# Designing an antibody Fv against a Microvirus nonstructural protein

The target is a nonstructural protein from Microvirus: MNIKVYAIRDICTGYMTPTFEINDAVAIRNFEHAVTSVDSVLRSHASDFDLFRIGQYDSDTGRMMPVEMPILLRSGKDVLLDA

Our starting design, with its heavy chain (HC) and light chain (LC) each numbered sequentially: VH: DVQLQESGPSLVKPSQTLSLTCSVTGDSIRNNGWSWIRKFPGNRLEYMGYVESKELTEYNPSLKSRISITRDTSKNQYYLDLNSVTTEDTATYYCANYNGEYWGQGTLVTVSA VL: DIVLTQSPATLSVTPGNSVSLSCRASQSLIVALHWYQQKSHESPRLLIKFIKTRESGIPSRFSGSGSGTDFTLSINSVETEDFGMYFCQQSYDDPYTFGGGTKLEIK

Structure prediction before any mutation:
Amino acid sequence: MNIKVYAIRDICTGYMTPTFEINDAVAIRNFEHAVTSVDSVLRSHASDFDLFRIGQYDSDTGRMMPVEMPILLRSGKDVLLDA
Amino acid sequence: DVQLQESGPSLVKPSQTLSLTCSVTGDSIRNNGWSWIRKFPGNRLEYMGYVESKELTEYNPSLKSRISITRDTSKNQYYLDLNSVTTEDTATYYCANYNGEYWGQGTLVTVSA
Amino acid sequence: DIVLTQSPATLSVTPGNSVSLSCRASQSLIVALHWYQQKSHESPRLLIKFIKTRESGIPSRFSGSGSGTDFTLSINSVETEDFGMYFCQQSYDDPYTFGGGTKLEIK
């Protein structure tokens, strides 16, 4: 079973601690919520943050399988423009 | 500006391997996931699969024993190999990045004796 | 595989009128539903990603809505350049799948 691995990139400080989600849809929804939530520091600087997929994790073998380069999934700037 | 161009044969005989190349300009293929999609007569689209790295490929299960998608980062190209083709593999084949932002023009491949 | 059912199969409209195209999924997609346009002799063109986000360069007359399993592409004031095929596509689970398409044609 392949679980996908994601990280939010802060333009100022780099990639934050990665997270594991079942698919891109869940990761994107959670990111969109984070950048629009009144309780989130990400909201006040949403244009500094982007969501990337960085690899997969095989839960049957315990192997991590990175992408070669992080793949942009959703821009915090675009989430703000949609809101 | 990213551009994609398919190349390969337009006619393939049954039981042979269909091999196509997608040439990418305007960005390194290392920076994206890359897919093959085909359109059958009758306007049915099929997502064949994608590649993101040597170990990260996803193939449509309907094709899993016949399909290979690979890439060559030094040439900035990626490839489709579809083994053991039949006339039912006649379609227009498109290369695209994984989420459909960029597409090639498509190439019609006919499988015929 | 996730099945996407598009209706109607064909939609005839006079330019200037508005239309809605339906896509129904066999399971919840959360946000992973996208819309493509394909005109004759052209490649598919991404219109709307993640239910409602217009791709860069897409006119504002195109909009997407819906949630869960029921999704809609709306075209306000259809223009002559809008005629062609429209496909929904899901990226919730592998393999990614397309709907059967809706043909938008001049009345």
């Amino acid at each position: 079973m392949n679980i996908k691995v994601y990280a939010i990139r802060d333009i100022c400080t780099g990639y934050m601690t990665p997270t594991f989600e079942i698919n891109d849809a869940v990761a994107i929804r959670n990111f969109e919520h984070a950048v629009t939530s009144v309780d989130s520091v990400l909201r006040s600087h949403a244009s500094d943050f982007d969501l990337f997929r960085i690899g997969q994790y095989d839960s049957d073998t315990g192997r991590m399988m990175p992408v070669e380069m992080p793949i942009l999934l959703r821009s915090g700037k675009d989430v703000l423009l949609d809101a | 500006d990213v551009q994609l161009q398919e190349s390969g044969p337009s006619l393939v005989k049954p039981s042979q391997t269909l091999s196509l190349t997608c040439s990418v300009t305007g960005d390194s293929i290392r920076n994206n996931g890359w897919s093959w999609i085909r359109k059958f007569p009758g306007n049915r689209l099929e997502y064949m699969g994608y590649v993101e790295s040597k170990e990260l490929t996803e193939y449509n299960p309907s094709l899993k024993s016949r399909i290979s998608i690979t890439r060559d980062t030094s040439k900035n190209q990626y490839y489709l190999d579809l083994n053991s083709v039949t006339t039912e593999d006649t379609a227009t084949y498109y290369c695209a990045n994984y989420n459909g932002e960029y597409w090639g023009q498509g190439t019609l491949v006919t499988v015929s004796a | 595989d996730i099945v996407l059912t598009q209706s109607p199969a064909t939609l005839s409209v006079t330019p200037g009128n508005s239309v809605s195209l339906s896509c129904r999924a066999s399971q919840s997609l959360i946000v992973a539903l996208h819309w493509y346009q394909q005109k004759s002799h052209e490649s598919p063109r991404l219109l709307i990603k993640f239910i409602k986000t217009r791709e860069s360069g897409i006119p504002s007359r195109f909009s997407g809505s819906g949630s869960g399993t029921d999704f809609t592409l709306s075209i306000n004031s259809v223009e002559t350049e809008d005629f062609g095929m429209y496909f929904c596509q899901q990226s919730y689970d592998d393999p990614y799948t397309f709907g059967g398409g809706t043909k938008l044609e001049i009345k």

Every structure and outcome here is a computer prediction, and none has been tested in the laboratory.

## 1. HC Y98F, LC V31L and LC T53S

Our first mutant combines HC Y98F, LC V31L and LC T53S, and the set is predicted to be harmless. HC F98 lies against target I71 and L73 just as the tyrosine does, so that contact seems to need no hydroxyl. LC L31 keeps target I28 and trades A25 for R29. LC S53 still hydrogen-bonds to target D82, but loses the threonine's packing there and its bond to R74. With nothing gained overall, we keep the starting design.

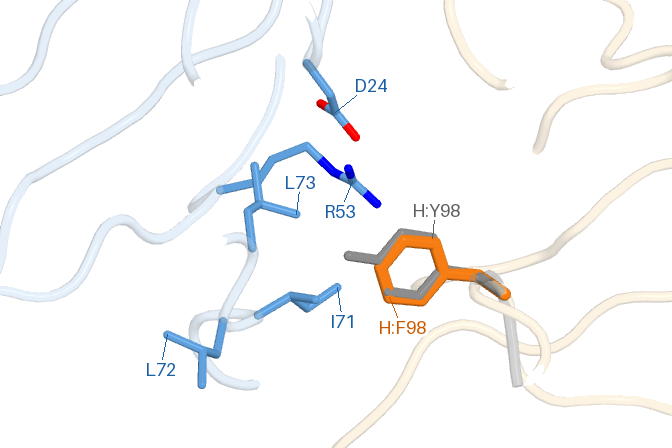
HC Y98F near target I71, L72 and L73, with the old side chain in gray, the new one in orange and target residues in blue. Each close-up shows one of several predicted models, with close polar atoms joined by dashes; the discussion ignores those that don't recur across predictions.

## 2. HC Y98G, LC L29D and LC T53F

HC Y98G, LC L29D and LC T53F together are predicted to be very harmful. The mutant cannot be placed reliably on the target, so we have to reason from the old contacts. Glycine removes the HC ring that covers target I71 and L73, and phenylalanine cannot make the hydrogen bonds of LC T53. LC L29 only grazes target A25, though a charge there might disturb its own loop. Any of these could be responsible.

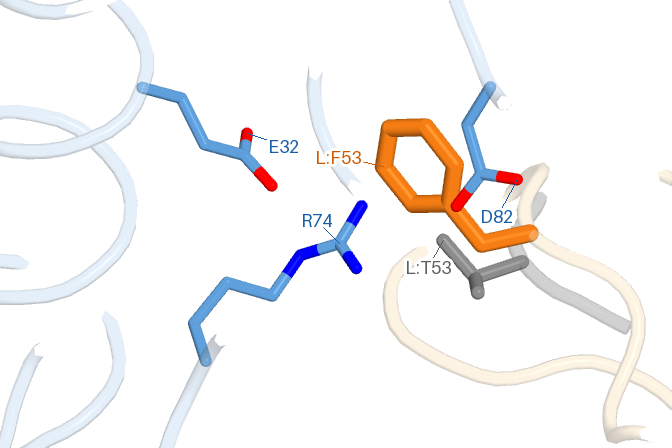
LC T53F with target E32, R74 and D82.

## 3. HC Y50V, HC Y98D, LC T53K and LC Y92S

The prediction for HC Y50V, HC Y98D, LC T53K and LC Y92S is that they are harmful, and the binding mode becomes uncertain. Aspartate at HC 98 brings a charge to a hydrophobic patch, while lysine at LC 53 could be repelled by target R74. Serine at LC 92 gives up the ring that rests on target N23 and A25. HC Y50 has only a glancing contact with target K4 to lose.

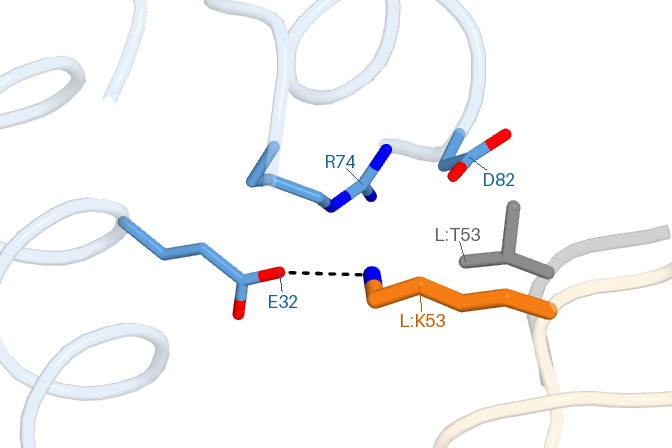
LC T53K alongside target E32, R74 and D82.

## 4. LC T53N

On its own, LC T53N is predicted to be harmless. The asparagine keeps the hydrogen bond to target R74 but lets go of D82. Elsewhere, HC S53 gains a bond to the backbone of target P66, and LC V31 slips off target I28. Serine and asparagine each keep a different partner of the threonine, which suggests that LC 53 has some freedom among small polar residues. We stay with the starting design.

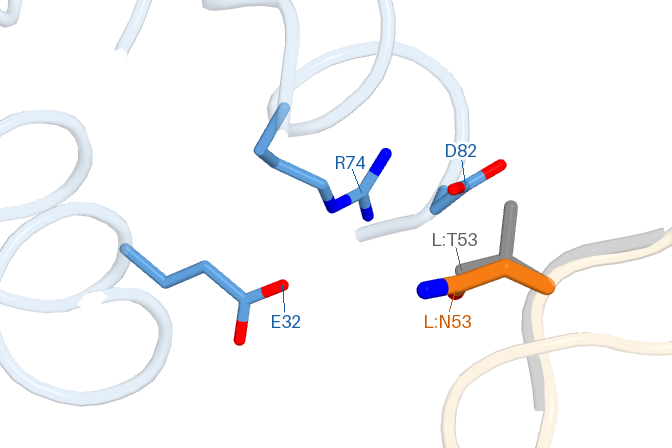
LC T53N and nearby target residues E32, R74 and D82.

## 5. HC Y98L, LC I30D, LC Y92L and LC Y96E

Now take HC Y98L, LC I30D, LC Y92L and LC Y96E, a combination predicted to be harmful. No dependable complex emerges. Leucines replace the flat rings that meet target I71 and L73 from the HC, and N23 and A25 from the LC. Aspartate might pair with target R29, but it sacrifices the packing of LC I30 against that residue. And LC E96 puts a negative charge where the tyrosine brushes target D24, which may cause repulsion.

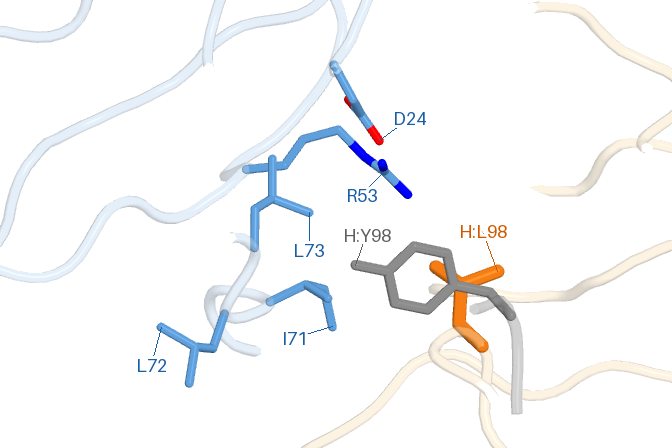
HC Y98L beside target D24, R53, I71, L72 and L73.

## 6. HC S53K, HC L56I, HC Y98S and LC I30N

This mutant carries HC S53K, HC L56I, HC Y98S and LC I30N, and it is predicted to be severely harmful. Again we lack a trustworthy structure. A long lysine may not fit where HC S53 skims target P66 and E68, and isoleucine reshapes the side chain lying on target Q56, M65 and V67. The other substitutions swap packing residues for small polar ones. Notice that every mutant without an aromatic ring at HC 98 has fared poorly, though always with other changes present.

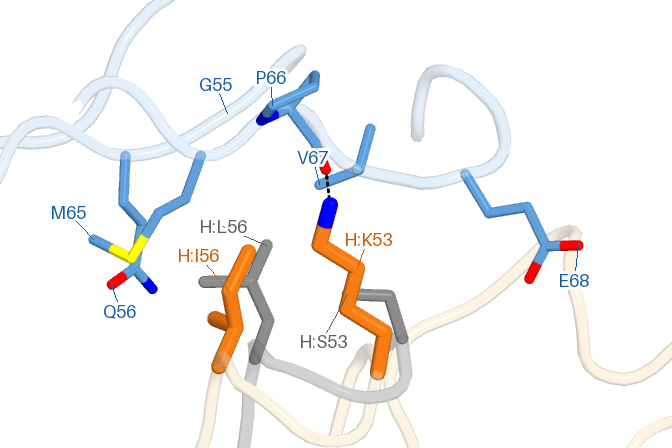
HC L56I and HC S53K along target Q56, M65, P66, V67 and E68.

## 7. HC R30V, HC E52K, HC S53G and HC L56H

With HC R30V, HC E52K, HC S53G and HC L56H, the predicted effect is very harmful. The model cannot settle on a placement, even though HC Y98 is intact. One suspect is the charge reversal at HC 52, which turns a salt bridge with target R53 into a likely repulsion. But the mutant also removes the HC R30 salt bridge to target E68, makes CDR-H2 more flexible and replaces the leucine on target M65, so we cannot assign the blame.

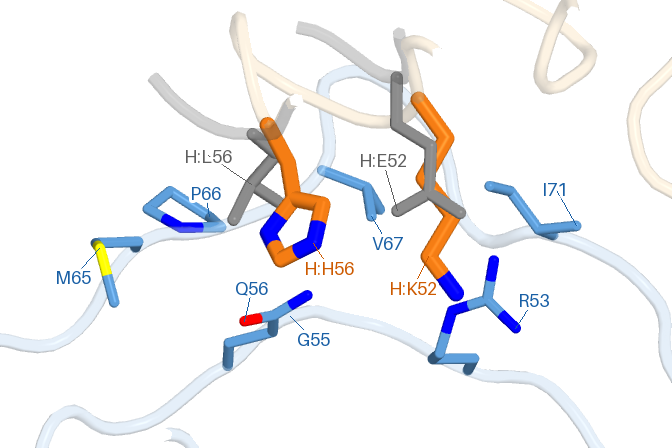
HC L56H and HC E52K, laid onto the earlier design's pose, with target R53, Q56, M65, V67 and I71.

## 8. LC F50A

LC F50A is predicted to be harmless. The phenylalanine sits against target I28, whereas the alanine makes no lasting contact, and LC T53 also loses its bond to target R74 and its packing on D82. Across the interface, however, HC S53 picks up target V67 and a hydrogen bond to the P66 backbone. Those gains may offset the losses, or the phenylalanine may simply contribute little. We do not keep the alanine.

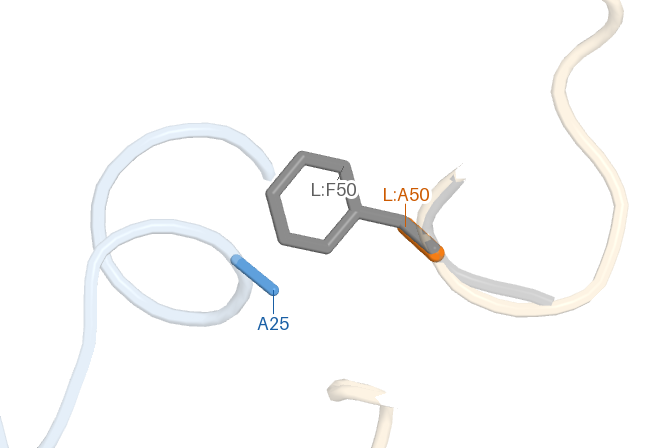
LC F50A near target A25, with the old binder laid onto the new pose.

## 9. HC R30L, HC G33Y and LC I30V

Next come HC R30L, HC G33Y and LC I30V, predicted to be harmless as a group. Where HC G33 hardly reaches target I71, tyrosine spreads over R53, V67 and I71. LC V30 adds target A25 to its contact with R29, and LC K52 bonds to the backbone of target D82.

In exchange, HC L30 touches target E68 without a salt bridge, HC E55 loses its bridge to target R63, and HC E52 and L56 come off target I71 and V67, respectively. The tyrosine may be displacing its neighbors, and the starting design remains the best design so far.

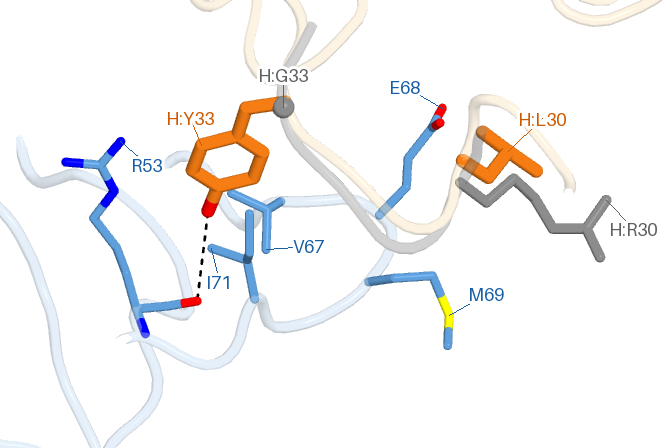
HC G33Y and HC R30L with target R53, V67, E68, M69 and I71.

## 10. LC F50W

The single substitution LC F50W is predicted to be helpful. Tryptophan keeps the phenylalanine's contact with target I28, extends to R74 and hydrogen-bonds to the backbone of L73. Its larger ring offers more surface to an arginine, and its ring NH is a donor that phenylalanine lacks. So a position that tolerates alanine can still be worth improving, apparently because the original residue leaves these interactions unused. This mutant becomes the best design so far.

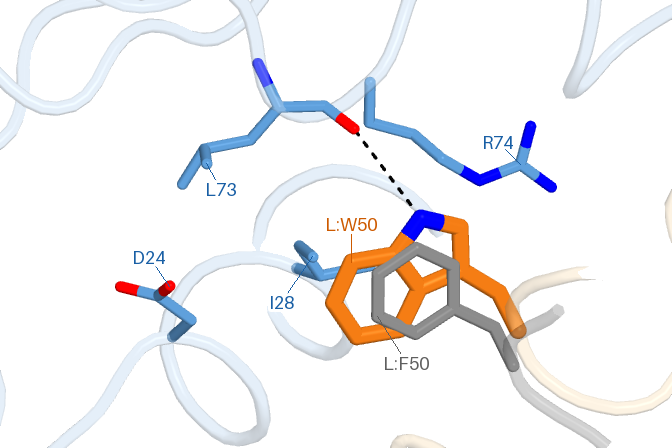
LC F50W among target D24, I28, L73 and R74.

## 11. HC L56I, LC K49R and LC T53S

Adding HC L56I, LC K49R and LC T53S to that design is predicted to be harmless. HC I56 covers the same target Q56, M65 and V67 as the leucine, making it an unlikely sole cause of the trouble in mutant 6. LC 49 stays marginal, its faint contact moving from target D78 to L73. LC S53 bonds to both target R74 and D82, but lacks the threonine's packing on D78 and D82. We carry none of these forward.

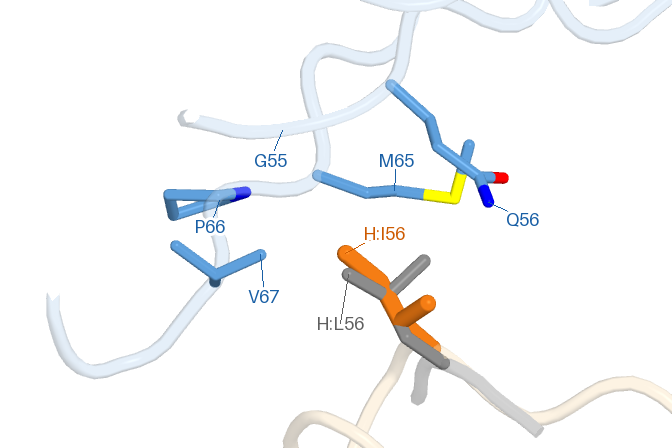
HC L56I next to target Q56, M65, P66 and V67.

## 12. HC N31Y, HC E55D and LC L29F

Together, HC N31Y, HC E55D and LC L29F are predicted to be helpful. HC Y31 packs against target M69, which the asparagine scarcely reaches, and aromatic rings generally pair well with methionine. The shorter HC D55 loses the salt bridge to target R63, and LC F29 makes no steady contact in place of the leucine's brush with target A25.

CDR-H3 also changes partners. HC Y98 leaves target I71, L73 and the L72 backbone to pack on R53 and hydrogen-bond to D24, while HC N99 takes over the bond to L72. We cannot say which substitution drives the gain, and all three enter the best design so far.

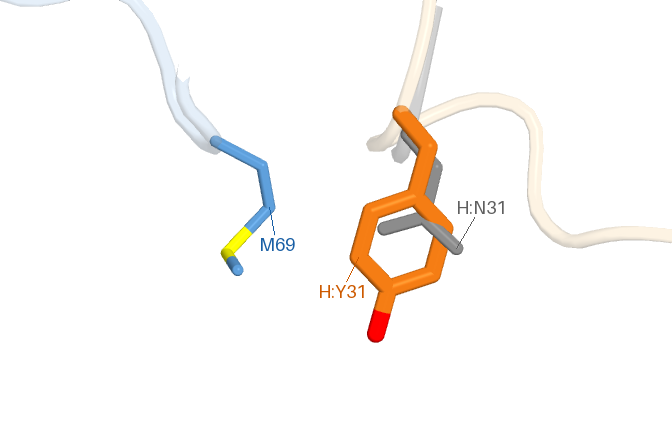
HC N31Y and target M69.

## 13. HC S53N

For HC S53N, the predicted result is harmless. Serine only skims target P66 and E68 here, while asparagine donates a hydrogen bond to the P66 backbone. That looks like progress, yet it brings no clear gain, perhaps because an exposed bond merely replaces one with water. We keep the serine.

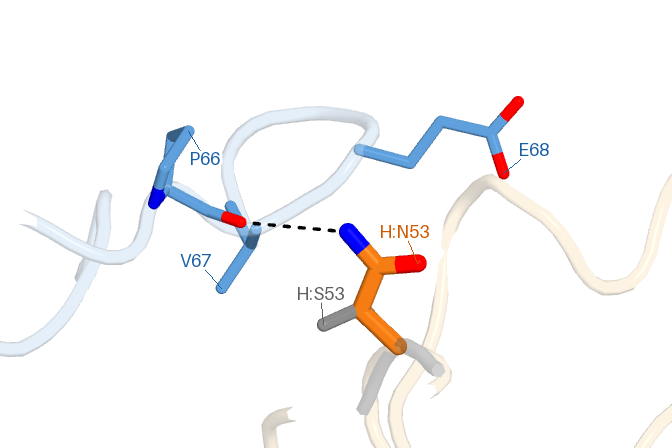
HC S53N by target P66, V67 and E68.

## 14. HC I29F, HC Y31V, HC G33A and HC L56N

HC I29F, HC Y31V, HC G33A and HC L56N make a mutant whose predicted effect is helpful. The methyl group of HC A33 meets target I71, which glycine hardly touches. HC N56 gives up the leucine's packing on target Q56 and V67, but stays on M65 and bonds to its backbone. HC V31 drops the target M69 contact, so that tyrosine is evidently dispensable here. Neither residue at HC 29 holds a contact with the target.

Around them, HC E52 leaves target I71 and forms hydrogen bonds to Q56 and, backbone to backbone, to E68. HC S53 bonds to the target P66 backbone, while HC R30 loses target E68 altogether. A closer fit of CDR-H2 along the target's backbone plausibly explains the gain, though no substitution is isolated. This is now the best design so far.

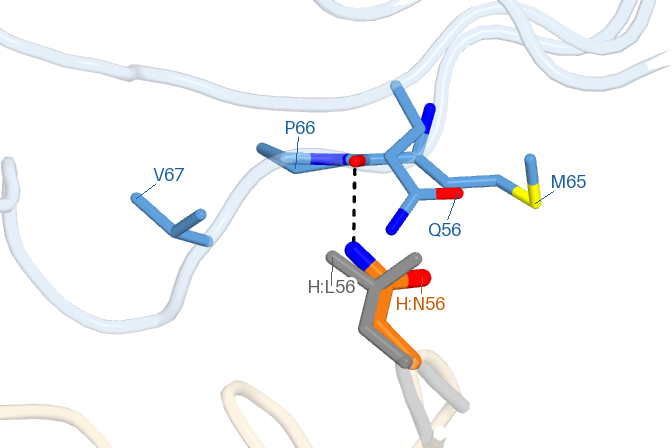
HC L56N with target Q56, M65, P66 and V67.

## 15. HC A33G, HC S53T, LC A32G and LC Y92F

The substitutions HC A33G, HC S53T, LC A32G and LC Y92F are predicted to be highly harmful. They look modest, yet the mutant has no reliable docking position. HC G33 removes the methyl on target I71, although earlier designs manage with glycine. Threonine may crowd the spot where HC S53 meets target P66 and V67. LC G32 loses a slight touch on target A25, and LC F92 should still be able to pack on target N23 and A25 and make the backbone bond to N23. The old contacts do not explain so large a drop, and we discard the set.

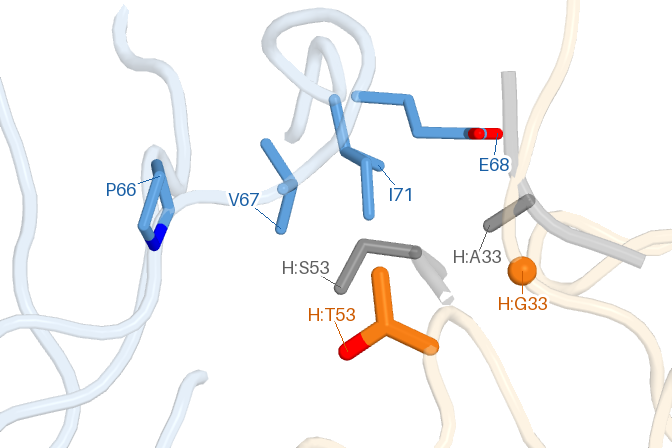
HC S53T and HC A33G near target P66, V67, E68 and I71.

## What this target wants

The best design overall is mutant 14: VH: DVQLQESGPSLVKPSQTLSLTCSVTGDSFRVNAWSWIRKFPGNRLEYMGYVESKDNTEYNPSLKSRISITRDTSKNQYYLDLNSVTTEDTATYYCANYNGEYWGQGTLVTVSA VL: DIVLTQSPATLSVTPGNSVSLSCRASQSFIVALHWYQQKSHESPRLLIKWIKTRESGIPSRFSGSGSGTDFTLSINSVETEDFGMYFCQQSYDDPYTFGGGTKLEIK

It carries HC I29F, N31V, G33A, E55D and L56N, with LC L29F and F50W. It is predicted to be far better than the start, and its interface is modelled with confidence.

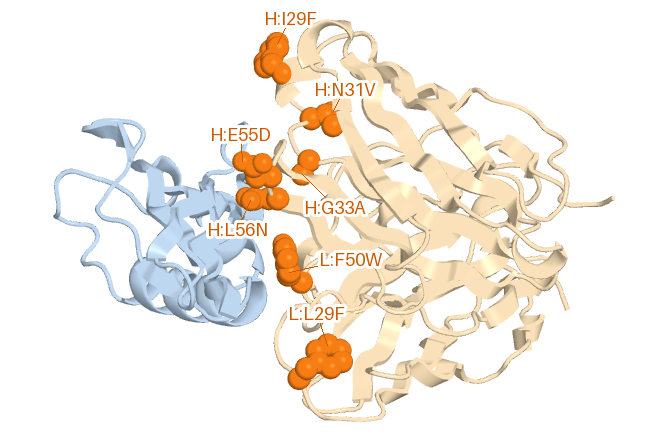
The final complex, with the target in pale blue, the binder in pale orange and side chains that differ from the start as orange spheres.

The predictions favor tryptophan at LC 50, reaching target I28, R74 and the L73 backbone, and this is the only gain traced to a single substitution. Nearby, they favor a small polar residue at LC 53 for target R74 and D82, aliphatic side chains at LC 30 and 31 against the target helix from A25 to R29, and tyrosine at LC 92 on target N23 and A25.

On the HC, they favor an aromatic ring at 98, where tyrosine can also bond to target D24 and R53, with N99 holding the target L72 backbone. HC E52 pairs with target R53, and framework HC R71 with target E68. Compact polar residues at HC 53 and 56 follow the backbone of target M65 and P66, while HC N32 and A33 cover target I71. The salt bridges from HC 30 and 55 appear expendable.

What the predictions disfavor comes from combined substitutions, so hold it more loosely. Avoid stripping the rings from HC 98 or LC 92, reversing the charge at HC 52, or putting long or bulky residues at LC 53. And judge each substitution by the whole modelled interface, because a new contact in one place can come with losses in another.